# Designing a minibinder for a DinB superfamily protein

A loop tryptophan, flanked by a histidine-rich helical surface and charged loops, marks the binding site on this target, a DinB superfamily protein from Cryptosporangium.

Target sequence: MTDRRTPFIVGDESATLLAFLAYLRQAIIRKIEDLSESEARRSVVPSGTSLAGLVKHLTVAERYWFRHVWAGDPGVEWDRHSWDVADDVTVDQLIDDYREAWKESDRLIEAAPDLDAPCAEEYRSHRLSLRWVLVHMIEETSRHAGHADITRELIDGSTGR

Starting minibinder, 85 residues: GAYNKEKLDKLAEKLEKAVEEVKELVKNAPKDVLRVALEKLIKAKDEYENEYYAQGGGAWVAEYTFEDLLDNFDTAYKKIMEKLQ

Predicted starting complex, target first:
């Protein structure tokens, strides 16, 4: 087993935030990538969530926050079925789609003039900054990495980051 | 209480439909039709919001959906109130 360490980056704020988000995204992938299709869909809580659902949810959140709220893409809206994985979607497809969303997000973040820049869209009547969105996505991804850790351990005893 | 996904999803769908109806009606409907749509919109929002909190302030899996639907409600409500003023 190999744990990934928190990134030790001495750099500007943008580089630091991107490094933490990237680290957390990889932590999510490590929890699902070697599971069978049935294991990935297994729920260990009454709410019915699974690692497969969690990966889809984070993919939807990446696109909603970076493509829609930050960049203003009207074709991206919140998907209230974000936890619901269609029967024919595989683990590999979930991972590929999540990685594609990372590329979209990173391109938008890297093109931004600075972290104080206002988002294209309001959220709950607030004009938020790119900094806010980055910090929120670190929060969102980290919280769910904790859920993934516990879910994976309950499935097969696997631990680590 | 306890999370009941089926009950929340039904109420969420009702609110979503009421929001979409208002978005369409504000384009060209007369005020008497808009007032009926407004009452339906408010009722759907109240039923959904009340049930969300009755289930203990919502299951963590539903939090983004709750926030998004309330944001969509706020937008629809603002638009229809502008037409009725």

Every structure and binding outcome here comes from computation, not measurement.

The tryptophan is target Trp78. The binder lays helix 3 against it and reaches target Arg124 with the same helix, while helix 1 meets target Arg80. Both chains start with a tyrosine at position 64. Each variant is made from the running best, initially the starting design, and compared with it.

## Variant 1: D68I

Does the D68I variant gain or lose affinity for the target?

Prediction: It gains affinity and becomes the running best. Binder Asp68, in helix 3, touches only target Trp78, whereas isoleucine also reaches target Tyr64 and Tyr123. A hydrocarbon side chain probably suits these aromatic rings better than a carboxylate does. Elsewhere, binder Glu67 gains a hydrogen bond to target Tyr123, and binder Asp74 loses its salt bridge with target Arg124.

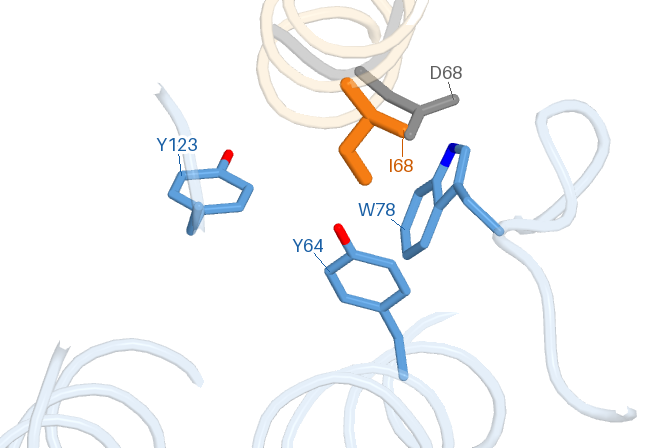
D68I, with the old side chain in gray, the new one in orange, and target Tyr64, Trp78 and Tyr123 in blue. Here and below, any dashes link polar atoms that lie close in one sampled model; only those that persist from model to model count as bonds in the text.

## Variant 2: Y64K

Is the Y64K variant worse at binding than the running best?

Prediction: No, they are comparable, and tyrosine stays. In helix 3, binder Tyr64 lies against target His57, Trp65, Trp78, His136 and Glu140, hydrogen bonding with Trp65, His136 and Glu140. Lysine keeps only the Trp78 contact and the His136 bond. New contacts elsewhere may compensate: binder Glu13 meets target Arg80, and binder Asp71 meets target Tyr123.

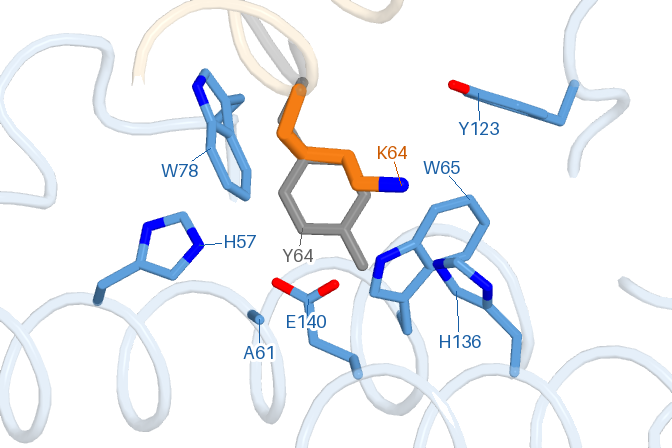
Y64K among target His57, Trp65, Trp78, His136 and Glu140.

## Variant 3: D71Y

Briefly, what does D71Y do to binding?

Prediction: It impairs binding and is set aside. Binder Asp71, in helix 3, rests against target Arg124 and hydrogen bonds to its backbone. Tyrosine touches target Arg124 and Ser125 but gives up that bond, which suggests that extra surface cannot replace a short polar link to this loop.

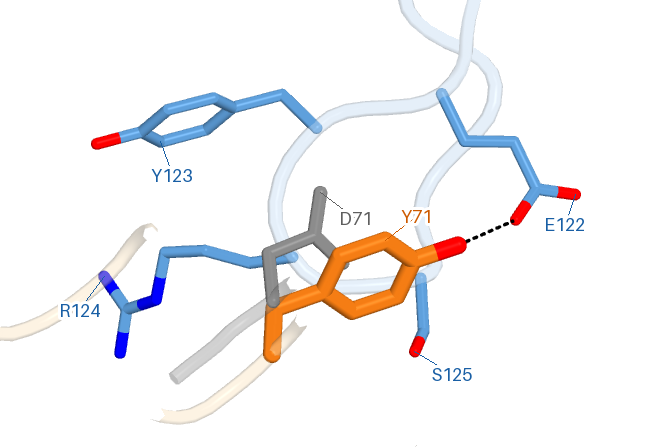
D71Y beside target Tyr123, Arg124 and Ser125.

## Variant 4: Y64E

Is Y64E tolerated without loss of affinity?

Prediction: Yes, and affinity even improves, so Y64E joins D68I in the running best. Glutamate trades the tyrosine's broad contacts for hydrogen bonds to target His57 and Trp65, while still touching Trp78. These bonds may outweigh the like charge of nearby target Glu140.

Farther along helix 3, binder Asp74 and Lys78 form salt bridges with target Arg124 and Glu122, respectively, which may also help. Binder Glu67 loses its bond to target Tyr123.

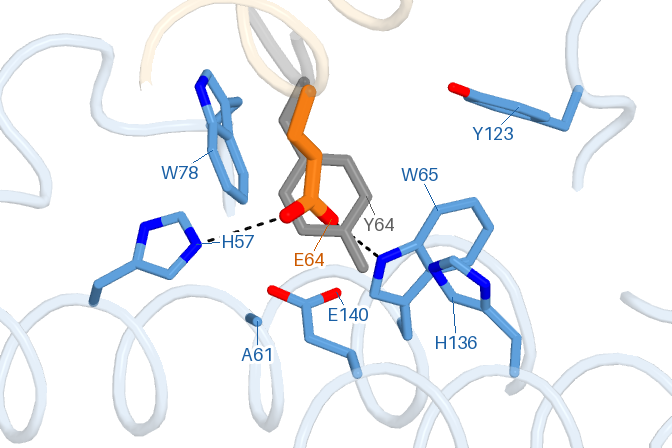
Y64E among target His57, Trp65, Trp78 and Glu140.

## Variant 5: T65N

In which direction does T65N shift affinity for the target?

Prediction: Neither; affinity is likely unchanged, and threonine stays. Binder Thr65, in helix 3, hydrogen bonds to target Trp78 and leans on Arg80. Asparagine does both and adds a bond to the Arg80 backbone. That gain may be cancelled by two lost hydrogen bonds, from the binder's Val61 backbone to target Trp83 and from binder Glu64 to target Trp65.

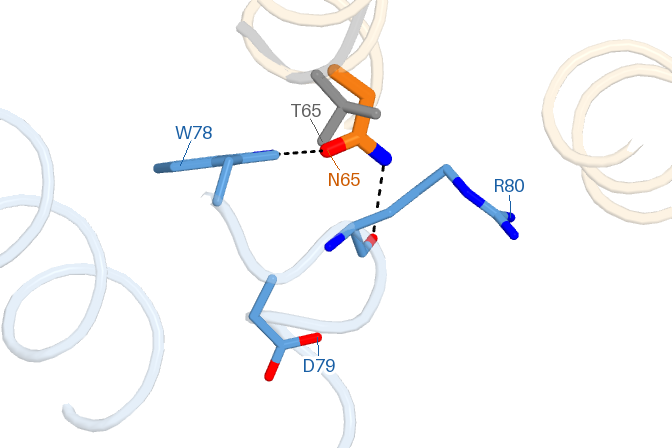
T65N with target Trp78, Asp79 and Arg80.

## Variant 6: I68V

Does the I68V variant gain affinity or lose it?

Prediction: Neither; affinity is about the same, and isoleucine stays. Valine is one carbon smaller but reaches the same target residues, Tyr64, Trp78 and Tyr123. Either branched, nonpolar side chain appears to fill this aromatic patch adequately.

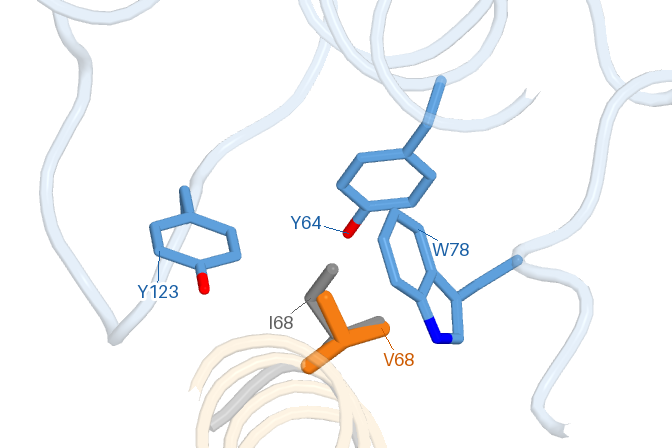
I68V against target Tyr64, Trp78 and Tyr123.

## Variant 7: E13K

Does the E13K variant bind less well than the running best?

Prediction: No, the two are similar, and the mutation is not kept. Binder Glu13, in helix 1, only grazes target Arg80, while lysine settles against it. Neither forms a salt bridge there, which may be why reversing the charge matters so little.

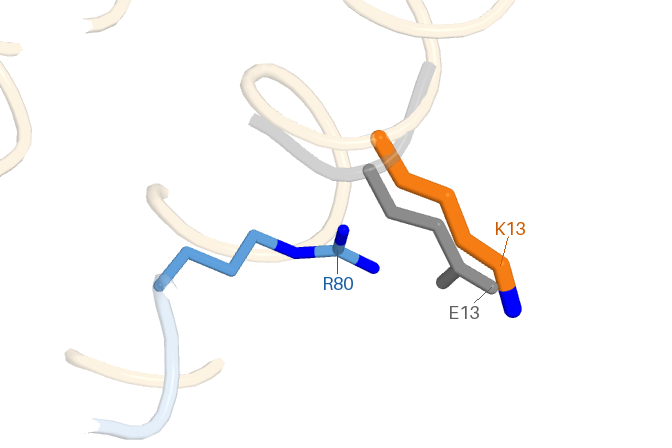
E13K next to target Arg80.

## Variant 8: A12D

In short, how does A12D affect binding?

Prediction: It has no clear effect, and alanine stays. Binder Ala12, in helix 1, hardly reaches target Arg80, whereas aspartate forms a salt bridge with it. However, binder Glu16 loses its own bridge to that arginine, and binder Asp9 comes near the like charge of target Asp84. One ion pair seems simply to replace another.

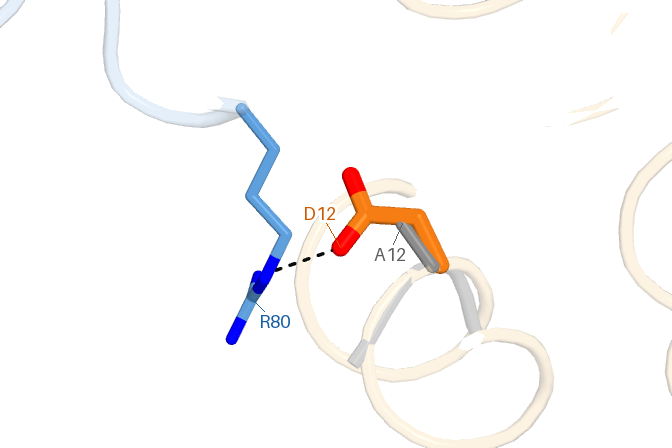
A12D next to target Arg80.

## Variant 9: D71S

Can the binder take D71S without losing affinity?

Prediction: Yes, and affinity rises, so D71S joins D68I and Y64E in the running best. Like aspartate, serine touches target Tyr123 and Arg124 and hydrogen bonds to the Arg124 backbone. These unchanged contacts do not explain the gain. A small, neutral side chain may be cheaper to bury, and binder Glu64 also now rests against target His57.

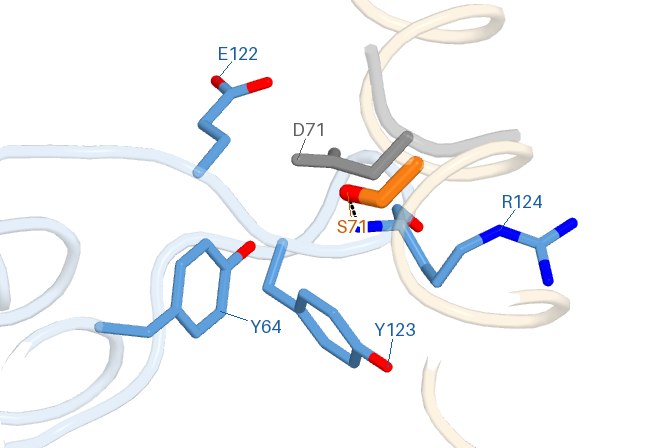
D71S beside target Glu122, Tyr123 and Arg124.

## Variant 10: E13Y

Which way does E13Y move affinity?

Prediction: Neither way; affinity likely holds, and glutamate stays. In the current running best, binder Glu13 lies against target Arg80, and tyrosine does the same. The aromatic ring finds no additional partner.

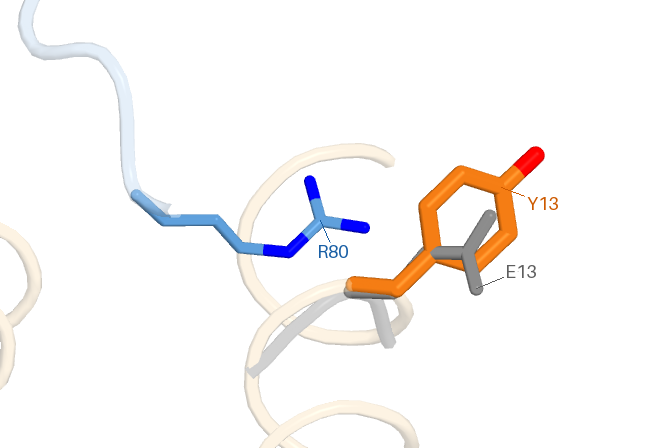
E13Y alongside target Arg80.

## Variant 11: E20F

Is affinity gained or lost with E20F?

Prediction: Neither, so the running best stands. Binder Glu20, in helix 1, sits near the like charge of target Glu77. Phenylalanine removes that pairing but makes no lasting contact with the target. The repulsion is probably weak, perhaps because water screens it.

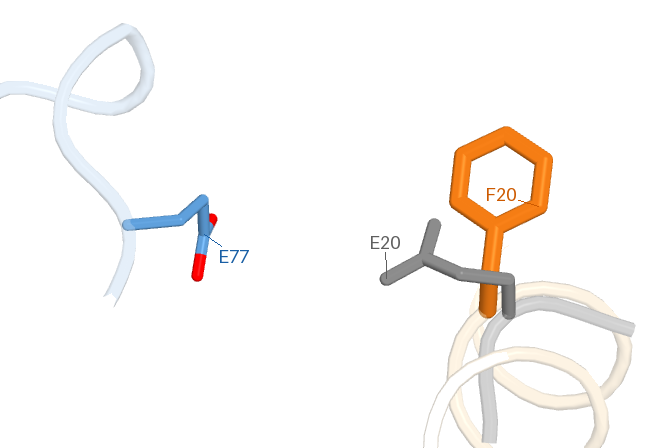
E20F with target Glu77.

## Variant 12: T65Y

Is the T65Y variant a poorer binder than the running best?

Prediction: Yes, it is poorer, and threonine stays. Tyrosine spreads over target Trp78, Asp79 and Arg80 but lacks the hydrogen bond to Trp78 that threonine and asparagine both make. Its bulk may also shift the binder: salt bridges from binder Lys5 to target Asp84 and from binder Asp9 to target Arg80 disappear, as does the bond from binder Glu64 to target Trp65.

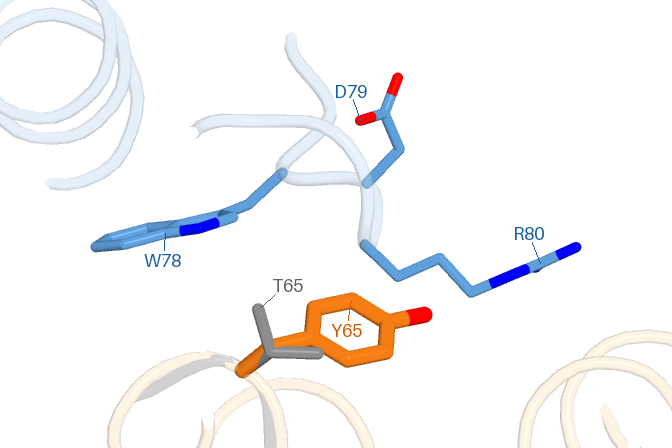
T65Y with target Trp78, Asp79 and Arg80.

## Variant 13: I68Y

Briefly, what does I68Y mean for binding?

Prediction: It impairs binding severely and is dropped. Tyrosine keeps isoleucine's contacts with target Tyr64 and Trp78 but loses Tyr123. Binder Glu64 also loses its hydrogen bond to target His57, and binder Glu13 leaves target Arg80. The ring is probably too large for a space that accommodates isoleucine or valine.

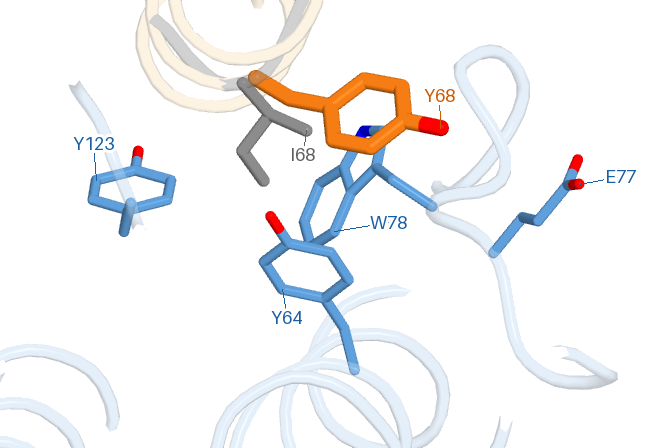
I68Y among target Tyr64, Glu77, Trp78 and Tyr123.

## Variant 14: L70M

Is L70M tolerated with no cost in affinity?

Prediction: Yes, with affinity essentially unchanged, and leucine stays. Binder Leu70, in helix 3, rests on target Arg124, as does methionine. The two nonpolar side chains are similar in size and seem interchangeable here.

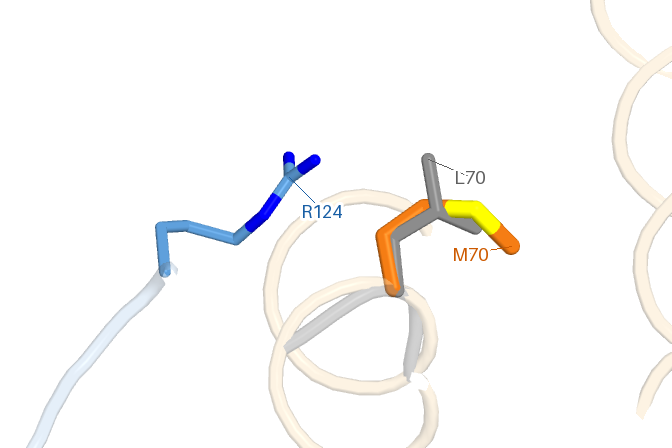
L70M beside target Arg124.

## Variant 15: I68D

In which direction does I68D push affinity?

Prediction: Downward; affinity likely drops sharply, and isoleucine stays. Restoring the starting aspartate keeps contact with target Tyr64 and Trp78 and even adds a hydrogen bond to that tyrosine. However, contact with target Tyr123 goes, along with the bond from binder Glu64 to target Trp65. One new hydrogen bond probably cannot repay the cost of burying a charge among aromatic rings.

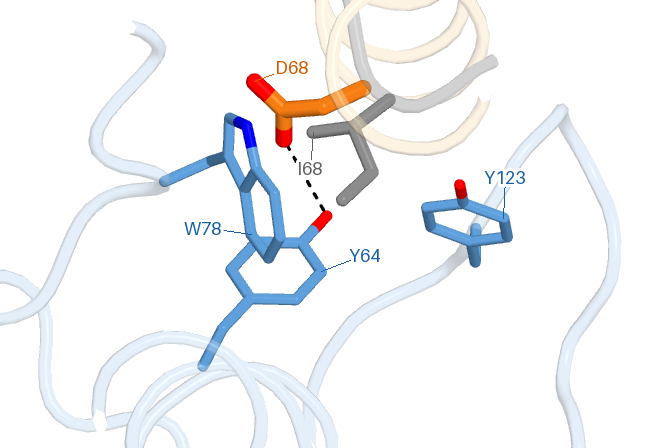
I68D with target Tyr64, Trp78 and Tyr123.

## Variant 16: S71G

Does the S71G variant gain or lose affinity?

Prediction: It loses affinity, and serine stays. Glycine only brushes target Arg124, giving up serine's hydrogen bond to that residue's backbone and its contact with target Tyr123. Binder Leu70 also parts from Arg124. Small size alone is apparently insufficient, and glycine may loosen the helix as well.

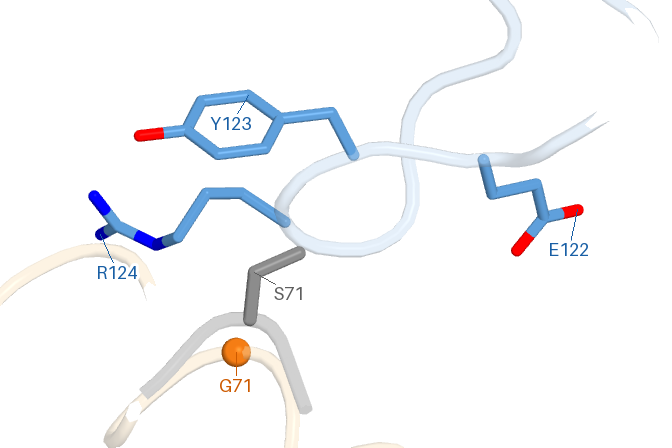
S71G with target Glu122, Tyr123 and Arg124.

## Variant 17: A12R

Is the A12R variant worse at binding than the running best?

Prediction: Yes, far worse, and alanine stays. Where alanine scarcely meets target Arg80, arginine presses a second positive charge against it. Binder Asp9 loses its salt bridge with Arg80, and binder Glu13 loses its contact there. Since aspartate is tolerated at this position, charge repulsion, perhaps with crowding, is the likely cause.

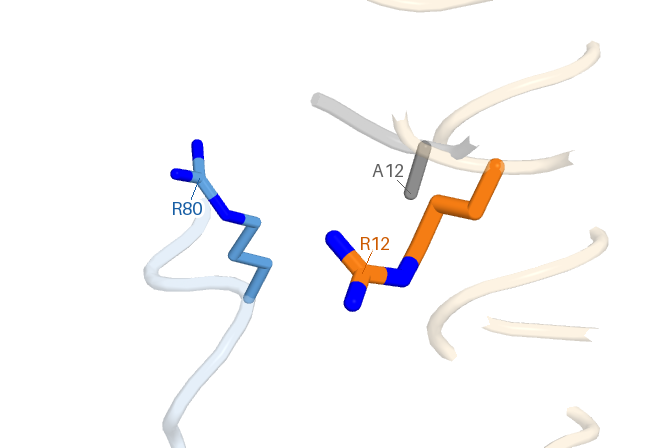
A12R next to target Arg80.

## Variant 18: E64L

How does E64L affect binding?

Prediction: It impairs binding greatly, and glutamate stays. Leucine touches target His57, Val60 and Ala61, but loses glutamate's hydrogen bonds to target His57 and Trp65 and its contact with Trp78. Binder Glu13 and Glu16 also stop resting against target Arg80. Tyrosine, lysine and glutamate all form hydrogen bonds from this position, suggesting that the pocket needs a polar partner.

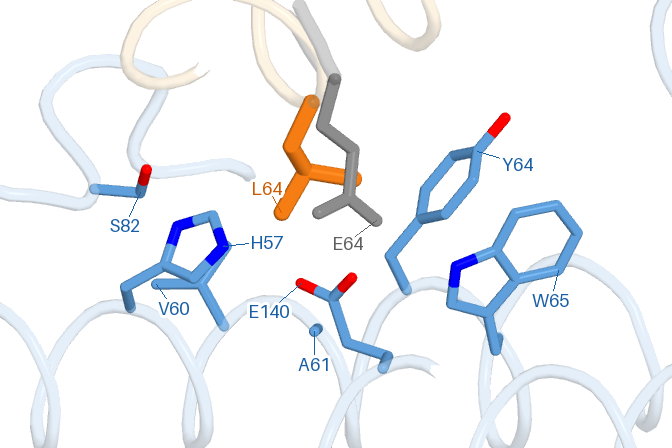
E64L among target His57, Val60, Ala61 and Trp65.

## The overall best design

The best design carries Y64E+D68I+D71S. It is predicted to bind far better than the start, and its interface is modelled with confidence.

Final sequence: GAYNKEKLDKLAEKLEKAVEEVKELVKNAPKDVLRVALEKLIKAKDEYENEYYAQGGGAWVAEETFEILLSNFDTAYKKIMEKLQ

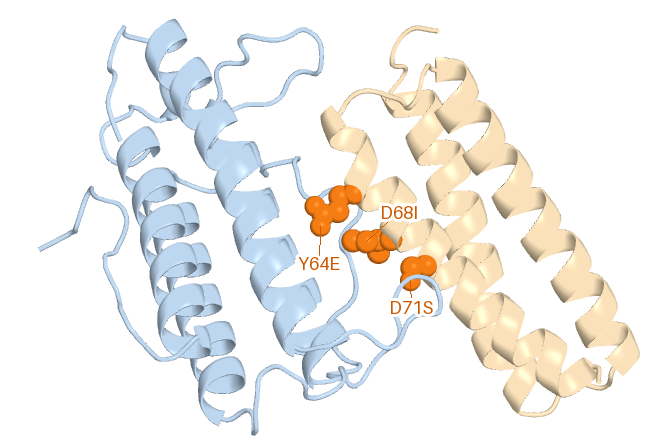
The whole final complex, with the target in pale blue, the binder in pale orange, and the side chains of Y64E+D68I+D71S as orange spheres.

## What this target wants from a binder

The predictions favor an interface carried by binder helix 3. Position 64 calls for a hydrogen-bonding side chain near target His57 and Trp65, with glutamate the best of those tried. Position 68 suits isoleucine or valine against target Tyr64, Trp78 and Tyr123. Compact polar residues fit the target's loops: threonine or asparagine at binder position 65 for Trp78, and serine at 71 for the Arg124 backbone.

Binder Trp60 and Val61 cover target Thr49 and Trp83 in both the starting and final designs, though no variant tests them. Binder positions 13, 20 and 70 tolerate the replacements tried.

On the binder, the predictions disfavor tyrosine at 65, 68 or 71, aspartate at 68, leucine at 64, glycine at 71, and arginine at 12, where it faces the positive charge of target Arg80.